# Reading a minibinder's interface with a ComEA family protein

The starting design is a 78-residue minibinder set against a ComEA family DNA-binding protein from Chloroflexota.

Target: MSIHVAGAAERPGVYLLPHGSIVQDALDAAGGPTSSADLDRINLAADLEDGQRVYVPQMTASGTSTGEETHTSEIDPELMININTAGAAELELLPGIGPSLAKEIMDHRSANGLFNTADDLLAVSGIGPAKVEQIRDLITFH

Starting design: SPSSFDMRLANRIRREAMREYRRRYGERFSARLVIELMREFLERNYGGYGFSPEEIRELMQMFHLAMVKYARRLRRAR

Predicted structure:
């Protein structure tokens, strides 16, 4: 399939890649990112479609970049645990969260509504600041 | 103690499970796939070890964290 790599890549251009390739494969074919590339704004794991333009954003004056065409076709990072929808098995993936605390989280959200921030978990009996810091980077609230 | 089983064995299991995950799913990541893969992997390859529910949970937590770190590394690298 044909992929157009544009923006902050070492060799912008059109590349032929195998079907099933991802954005990172296209960037690698183009020689990788330049030193001015803002890779935090591109999903390197996103699947490619034939004829797709992969725009590699550049850093701006304030460190903000503007993606043009390749900005939200990324795969959801489903390894994060959604605290508001997760069942007991998923909650127990969190460090320091066993069956009892998983039940307390589920009971709390049923009785009191959804959690909006990691600090809202402090309201759950048995979850203190140390546990919140342990899990903060592993949870989402959508 | 929190480390009631051999941590060398735990690290071996985690590495083996991670290789099998990547072989089966490539770089597709999901908490559900982590749970399903590790449950099947432990039953098939380590069912005779008699791990307690707490030990299985610890192995699951170690594996999930390893997959989170791996996925984040892939998103940043290259």
């Amino acid at each position: 399939m044909s992929i157009h790599v544009a923006g902050a890549a070492e060799r912008p251009g059109v590349y032929l890649l195998p079907h099933g390739s991802i954005v990172q494969d296209a960037l690698d074919a183009a020689g990788g990112p330049t030193s001015s590339a803002d890779l935090d704004r591109i999903n390197l794991a996103a699947d490619l479609e034939d004829g797709q333009r992969v725009y590699v954003p550049q850093m701006t004056a304030s460190g903000t970049s503007t993606g043009e065409e390749t900005h939200t076709s990324e795969i959801d990072p489903e390894l994060m645990i959604n605290i508001n929808t997760a069942g007991a098995a998923e909650l127990e993936l969190l460090p320091g969260i066993g069956p009892s605390l998983a039940k307390e989280i589920m009971d709390h959200r049923s009785a009191n509504g959804l959690f909006n921030t990691a600090d809202d978990l402090l309201a759950v009996s048995g979850i203190g600041p140390a546990k919140v810091e342990q899990i903060r980077d592993l949870i989402t609230f959508h | 103690s929190p480390s009631s089983f051999d941590m060398r064995l735990a690290n071996r299991i985690r590495r083996e499970a991670m290789r099998e995950y990547r072989r089966r799913y490539g770089e597709r990541f999901s908490a559900r796939l982590v749970i399903e893969l590790m449950r099947e992997f432990l039953e098939r390859n380590y069912g005779g070890y008699g791990f307690s529910p707490e030990e299985i949970r610890e192995l699951m937590q170690m594996f999930h964290l390893a997959m989170v770190k791996y996925a984040r590394r892939l998103r940043r690298a290259r």

The binder's third helix lies across target Leu79, Ile81, Leu93 and Leu138, while Ile35, on its second helix, also meets target Leu93. Every structure and outcome here reflects a model's prediction, not a lab result.

Each step edits the best design so far, called the template. Residues belong to the binder unless marked as the target's.

## Step 1

In helix 3, Leu65 grazes target Leu138, Arg72 grazes target Asp137, and Leu74 has no steady contact. Do p.Leu65Met, p.Arg72Lys and p.Leu74Lys make a better, worse or equivalent binder?

Prediction: Equivalent. Met65 packs against target Leu138, but Gln61 leaves target Leu94, perhaps offsetting that gain. Neither lysine engages firmly.

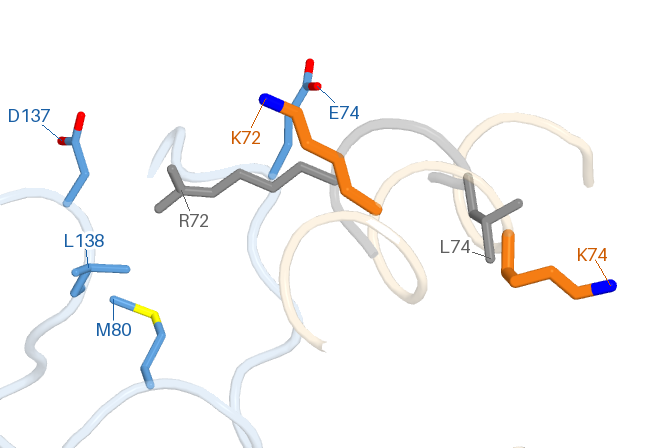
Edits p.Arg72Lys and p.Leu74Lys near target Glu74 and Asp137, with old side chains gray, new ones orange and target residues blue. Dashes in these pictures mark polar contacts in a single prediction; the text follows the consensus of the predictions, so the two can differ.

## Step 2

Loop residue Ala31 shares a backbone hydrogen bond with target Glu78. If we introduce p.Ala31Ser, does binding go down?

Prediction: No, it holds steady. Serine keeps that bond and adds another to target Glu90, without evident benefit.

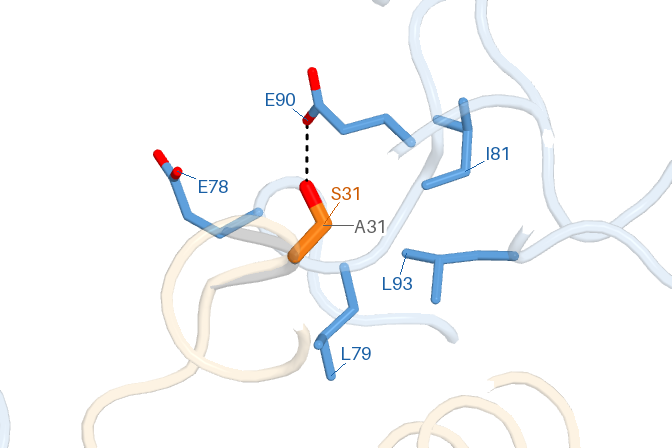
Edit p.Ala31Ser near target Glu78 and Glu90.

## Step 3

Arg28, in the same loop, has no steady contact. How does p.Arg28Lys affect complex formation?

Prediction: It is essentially unaffected. The binder shifts, but lysine finds no lasting partner either.

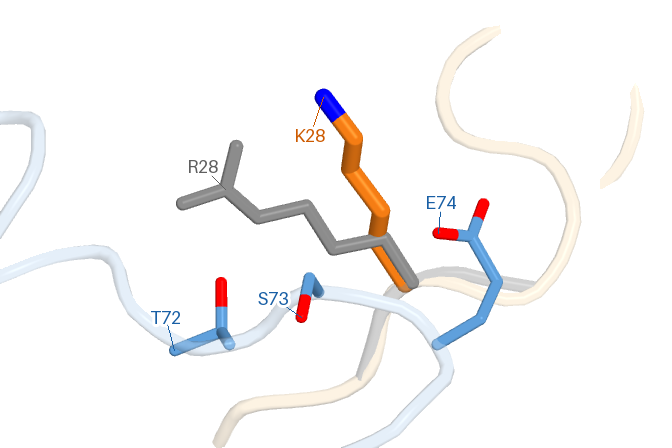
Edit p.Arg28Lys near target Ser73 and Glu74.

## Step 4

Arg72 only brushes target Asp137. Is the p.His72 variant, made by p.Arg72His, better, worse or equivalent?

Prediction: Equivalent. The binder shifts and histidine brushes target Glu74, apparently trading one marginal contact for another.

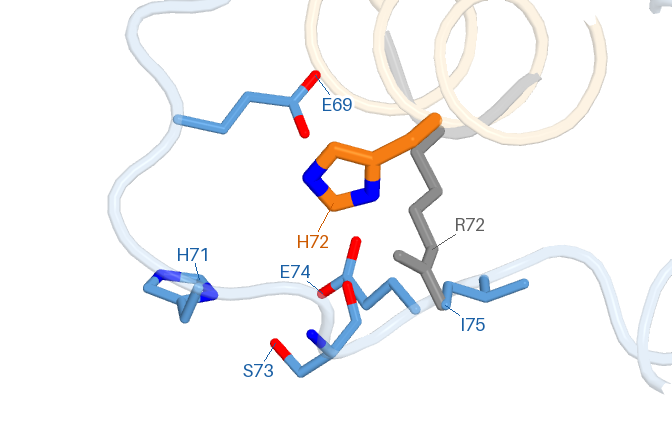
Edit p.Arg72His near target Glu74 and Ile75.

## Step 5

In helix 3, Gln61 hydrogen-bonds to the backbone of target Glu92, Leu94 and Ile97 and packs against target Leu93 and Leu94. His64 bonds to target Leu79's backbone and contacts target Ile81 and Leu93. Arg76 has no steady partner. With p.Gln61Arg, p.His64Phe and p.Arg76Met, does binding drop?

Prediction: No, it rises, and this becomes the template. Arg61 keeps the backbone bonds, Phe64 nestles against target Leu79, Ile81 and Leu93, and Met76 stays free. The binder shifts, bringing Phe29, Met60 and Arg75 onto target Pro77, Leu93 and Glu78 respectively, while Ala31 loses its backbone bond. A nonpolar ring plausibly suits this greasy patch, though no single edit can claim the gain.

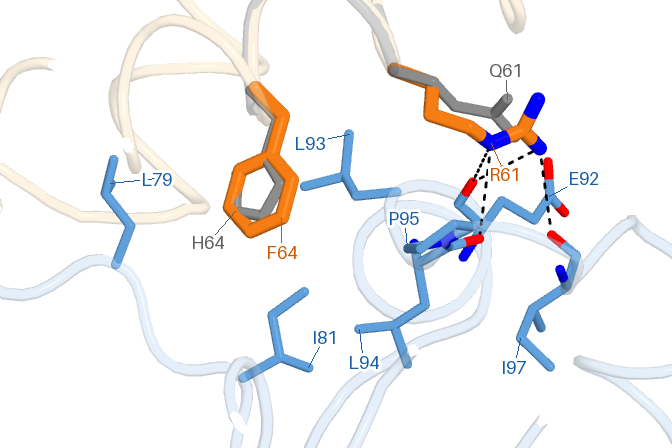
Edits p.Gln61Arg and p.His64Phe near target Leu79, Ile81 and Leu93.

## Step 6

Val68, in helix 3, rests on target Leu79 and Leu138. What does p.Val68Ala do to complex formation?

Prediction: It is disfavoured. Alanine reaches only target Leu79, probably being too small to bridge both leucines. The binder moves, and Arg72 loses a hydrogen bond to target Asp137's backbone.

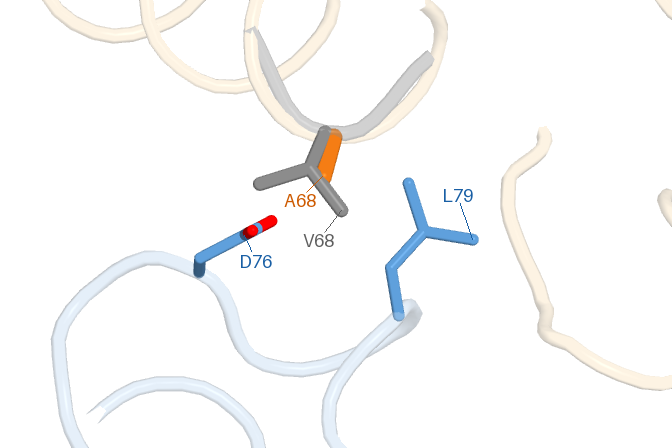
Edit p.Val68Ala near target Asp76 and Leu79.

## Step 7

Ile35 sits against target Ala89, Glu90 and Leu93. Does p.Ile35Phe give a better, worse or equivalent binder?

Prediction: Much worse. Phenylalanine keeps only target Ala89, and Met60 comes off target Leu93. The ring seems too bulky for this helical surface.

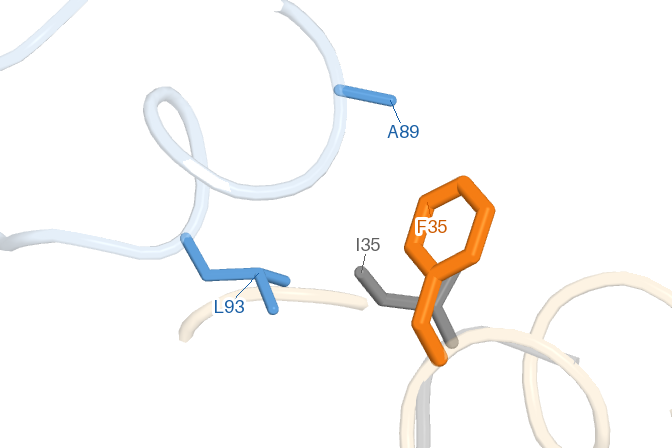
Edit p.Ile35Phe near target Ala89 and Leu93.

## Step 8

In helix 3, Arg57 leans on target Pro99 and Leu65 on target Leu138. If we introduce p.Arg57Asn and p.Leu65Phe, does binding go down?

Prediction: Yes, sharply. Asn57 instead hydrogen-bonds to target Glu92 and Phe65 adds target Pro95, but Val68 and Arg72 lose hold of target Leu138 and Asp137. Either edit could be displacing the helix.

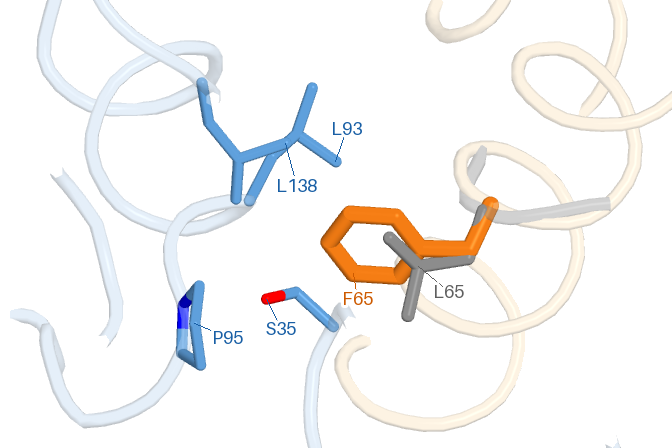
Edit p.Leu65Phe near target Pro95 and Leu138.

## Step 9

Arg61 hydrogen-bonds to the backbone of target Glu92, Leu94 and Ile97. How does complex formation respond to p.Arg61Tyr?

Prediction: It is strongly disfavoured, and no reliable binding arrangement emerges. A rigid ring may not fit against this target loop.

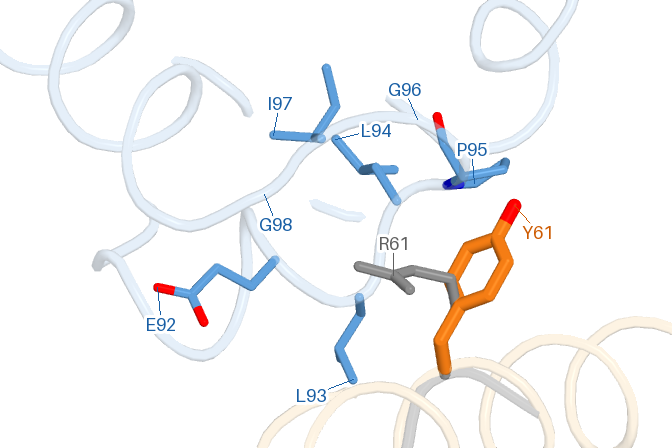
Edit p.Arg61Tyr near target Glu92, Leu94 and Ile97.

## Step 10

Loop residue Ser30 lightly touches target Asp76 and Leu79. Is the binder better, worse or equivalent with p.Ser30Lys?

Prediction: Equivalent. Lysine forms a salt bridge with target Asp76, but Phe29 slips off target Pro77. The two effects may cancel.

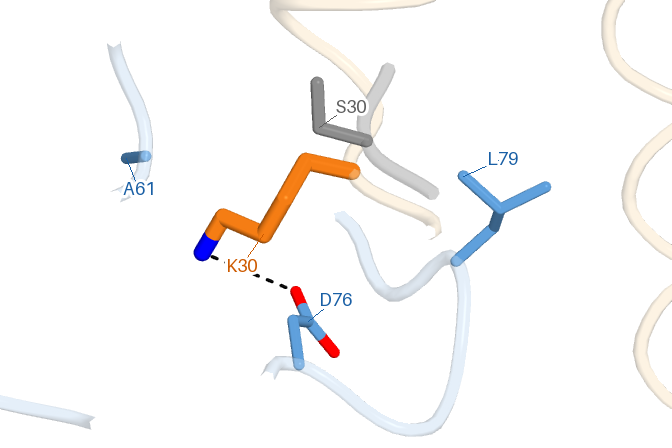
Edit p.Ser30Lys near target Asp76 and Leu79.

## Step 11

Arg24, in helix 1, has no steady contact, Arg57 meets target Pro99, and Met67, in helix 3, grazes target Leu79. Do p.Arg24Tyr, p.Arg57Phe and p.Met67Phe lower binding?

Prediction: Yes, greatly. The complex cannot be modelled confidently, so no contacts reveal which ring is responsible.

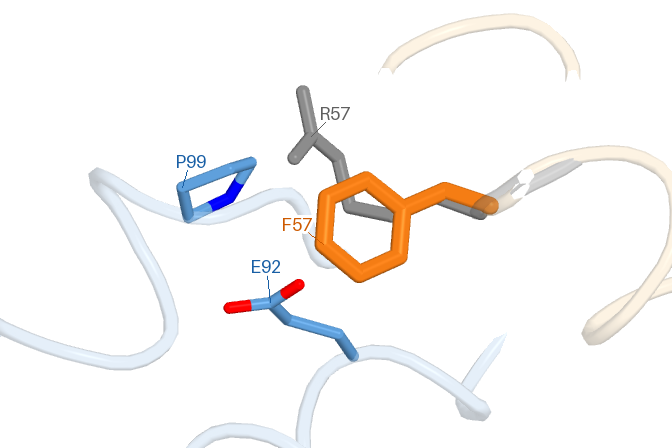
Edit p.Arg57Phe near target Glu92 and Pro99.

## Step 12

Arg57 still rests on target Pro99. What does p.Arg57Val alone do to complex formation?

Prediction: It is disfavoured. Valine merely skims target Glu92, and Met60 leaves target Leu93, although Arg72 gains a salt bridge with target Asp137. Arginine's reach, and perhaps its charge, appears useful.

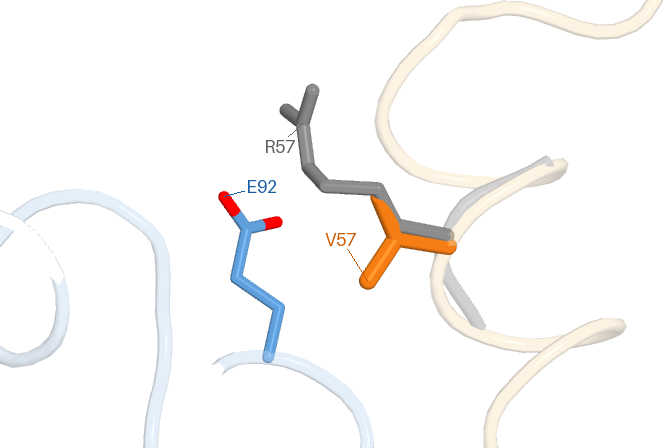
Edit p.Arg57Val near target Glu92.

## Step 13

Arg32, in helix 2, brushes target Glu90. In helix 3, Met60 packs against target Leu93, and Arg75 contacts target Pro77 and salt-bridges to target Glu78. Do p.Arg32Asn, p.Met60Ser and p.Arg75His make a better, worse or equivalent binder?

Prediction: Worse. Asn32 remains marginal, Ser60 scarcely reaches target Leu93, and His75 disengages. Lost nonpolar packing or lost charge could be responsible.

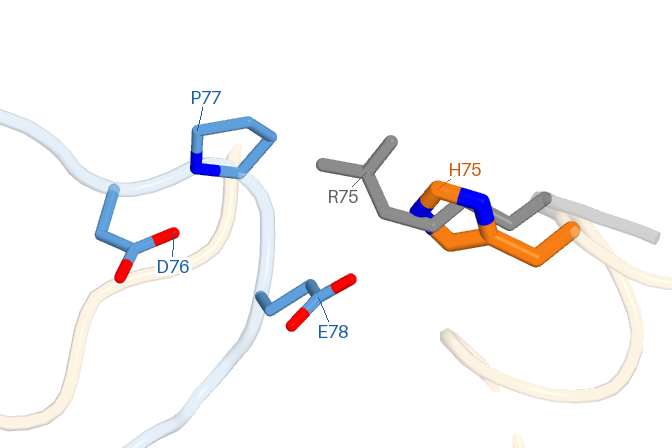
Edit p.Arg75His near target Pro77 and Glu78.

## Step 14

Arg75 engages target Pro77 and Glu78. If we introduce only p.Arg75Asn, does binding fall?

Prediction: No, it holds steady, although asparagine just skims both residues. The salt bridge looks dispensable, which casts suspicion on the other edits in step 13.

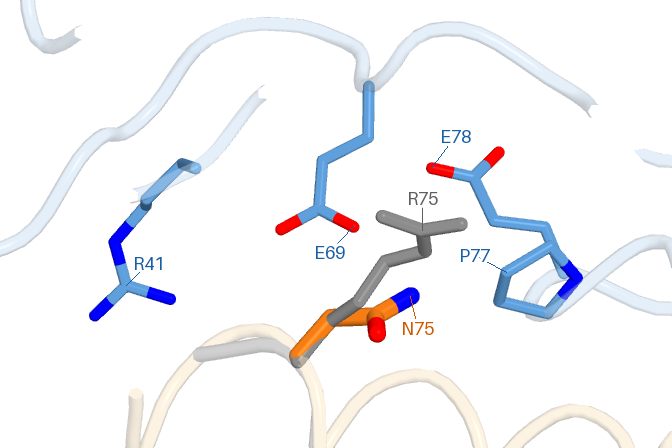
Edit p.Arg75Asn near target Pro77 and Glu78.

## Step 15

In this template, Ala31 only grazes target Leu79, Ile81, Glu90 and Leu93. How does p.Ala31Ser affect complex formation now?

Prediction: It is favoured, and this becomes the template. Serine packs against target Glu90 and hydrogen-bonds to it. That bond brings no gain in step 2, so it may matter more once the loop has lost its backbone link to target Glu78.

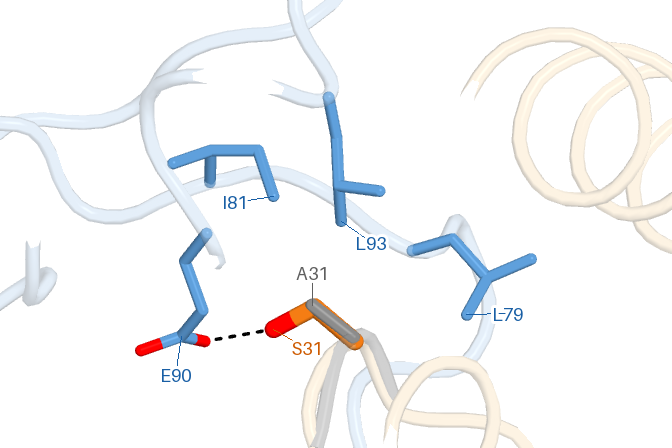
Edit p.Ala31Ser near target Glu90 and Leu93.

## Step 16

Loop residue Phe29 contacts target Pro77 and Leu79 and shares a backbone bond with target Asp76. Met60 covers target Leu93, and Arg61 holds its backbone bonds. Is the binder better, worse or equivalent with p.Phe29Trp, p.Met60Glu and p.Arg61Met?

Prediction: Much worse. Trp29 keeps only target Leu79, Glu60 hardly meets target Leu93, and Met61 trades hydrogen bonds for packing against target Leu93 and Pro95. Placing a charge beside leucine may be costly, but the edits are not separated.

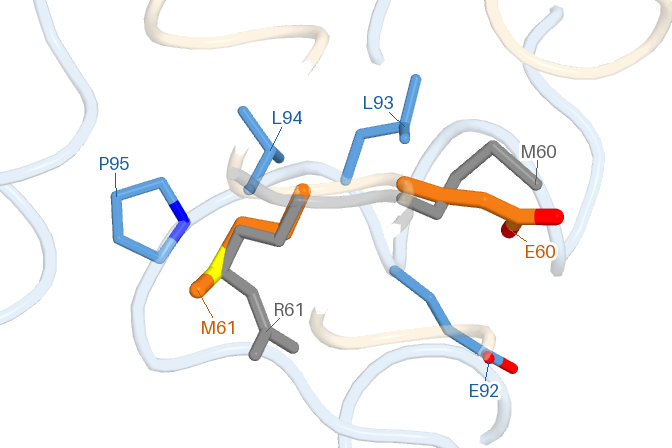
Edits p.Arg61Met and p.Met60Glu near target Leu93 and Pro95.

## Step 17

Arg61 bonds to the backbone of target Glu92, Leu94 and Ile97, while Met76 has no steady partner. With p.Arg61Val and p.Met76Arg, does binding go down?

Prediction: No, it goes up, giving a new template. Val61 packs against target Leu93 and Pro95, Leu65 settles onto target Leu138, and Arg76 stays free. Compact valine may seat the helix better, though it is not tested alone. Met61 touches the same residues in step 16, so those contacts cannot be the whole explanation.

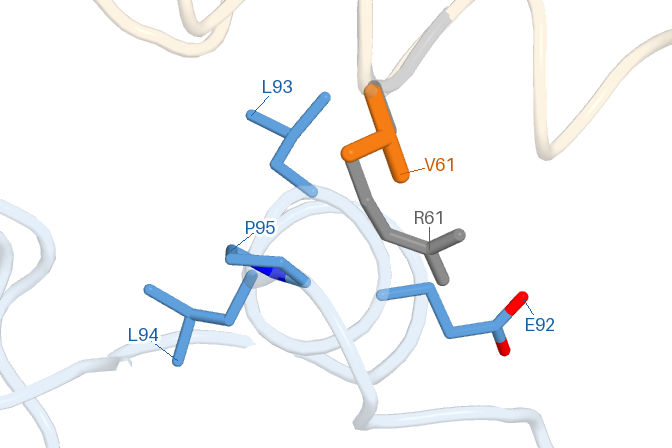
Edit p.Arg61Val near target Leu93 and Pro95.

## Step 18

Arg32 brushes target Glu90, Met60 lies on target Leu93, and Arg75 salt-bridges to target Glu78. What do p.Arg32Ala, p.Met60Val and p.Arg75Phe do to complex formation?

Prediction: It is strongly disfavoured. Ala32 disengages, Val60 only skims target Leu93, and Phe75 rests on target Pro77. Weakened packing at position 60 recurs from steps 13 and 16, making it a suspect, though never an isolated one.

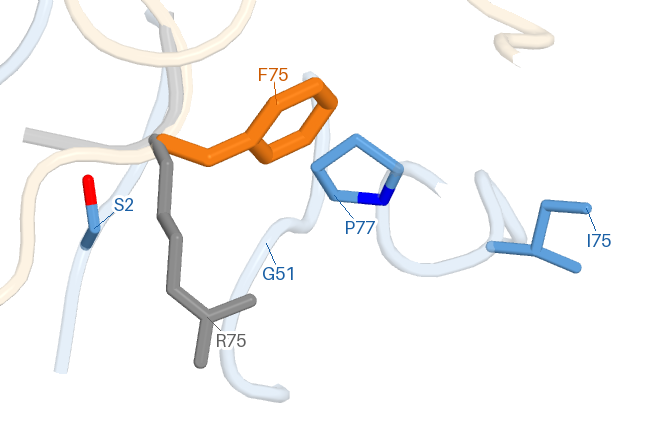
Edit p.Arg75Phe near target Ile75 and Pro77.

## What this target wants

The best design comes from step 17: SPSSFDMRLANRIRREAMREYRRRYGERFSSRLVIELMREFLERNYGGYGFSPEEIRELMVMFFLAMVKYARRLRRAR

It carries p.Ala31Ser, p.Gln61Val and p.His64Phe, with Arg76 restored. It is predicted to bind far better than the start, through a confidently modelled interface.

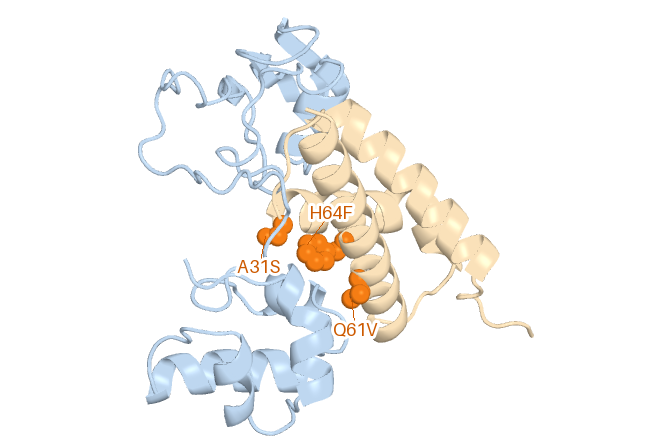
The final complex, with the target pale blue, the binder pale orange and changed side chains as orange spheres.

The predictions favour well-fitted nonpolar side chains at the centre. Ile35, Met60, Val61 and Phe64 surround target Leu93, with Phe64 also covering target Leu79 and Ile81. Leu65 meets target Pro95 and Leu138, and Val68 spans target Leu79 and Leu138.

Around the rim, they favour a small hydrogen-bond donor at 31, facing target Glu90, and a long arginine at 57, near target Gly98 and Pro99. Positions 28, 30, 72 and 75 tolerate some polar substitutions, and salt bridges alone bring no clear predicted gain.

The predictions argue against aromatic rings at 35 or 61, against shortening 57 or 68, and, more tentatively, against replacing Met60 with a shorter or charged side chain.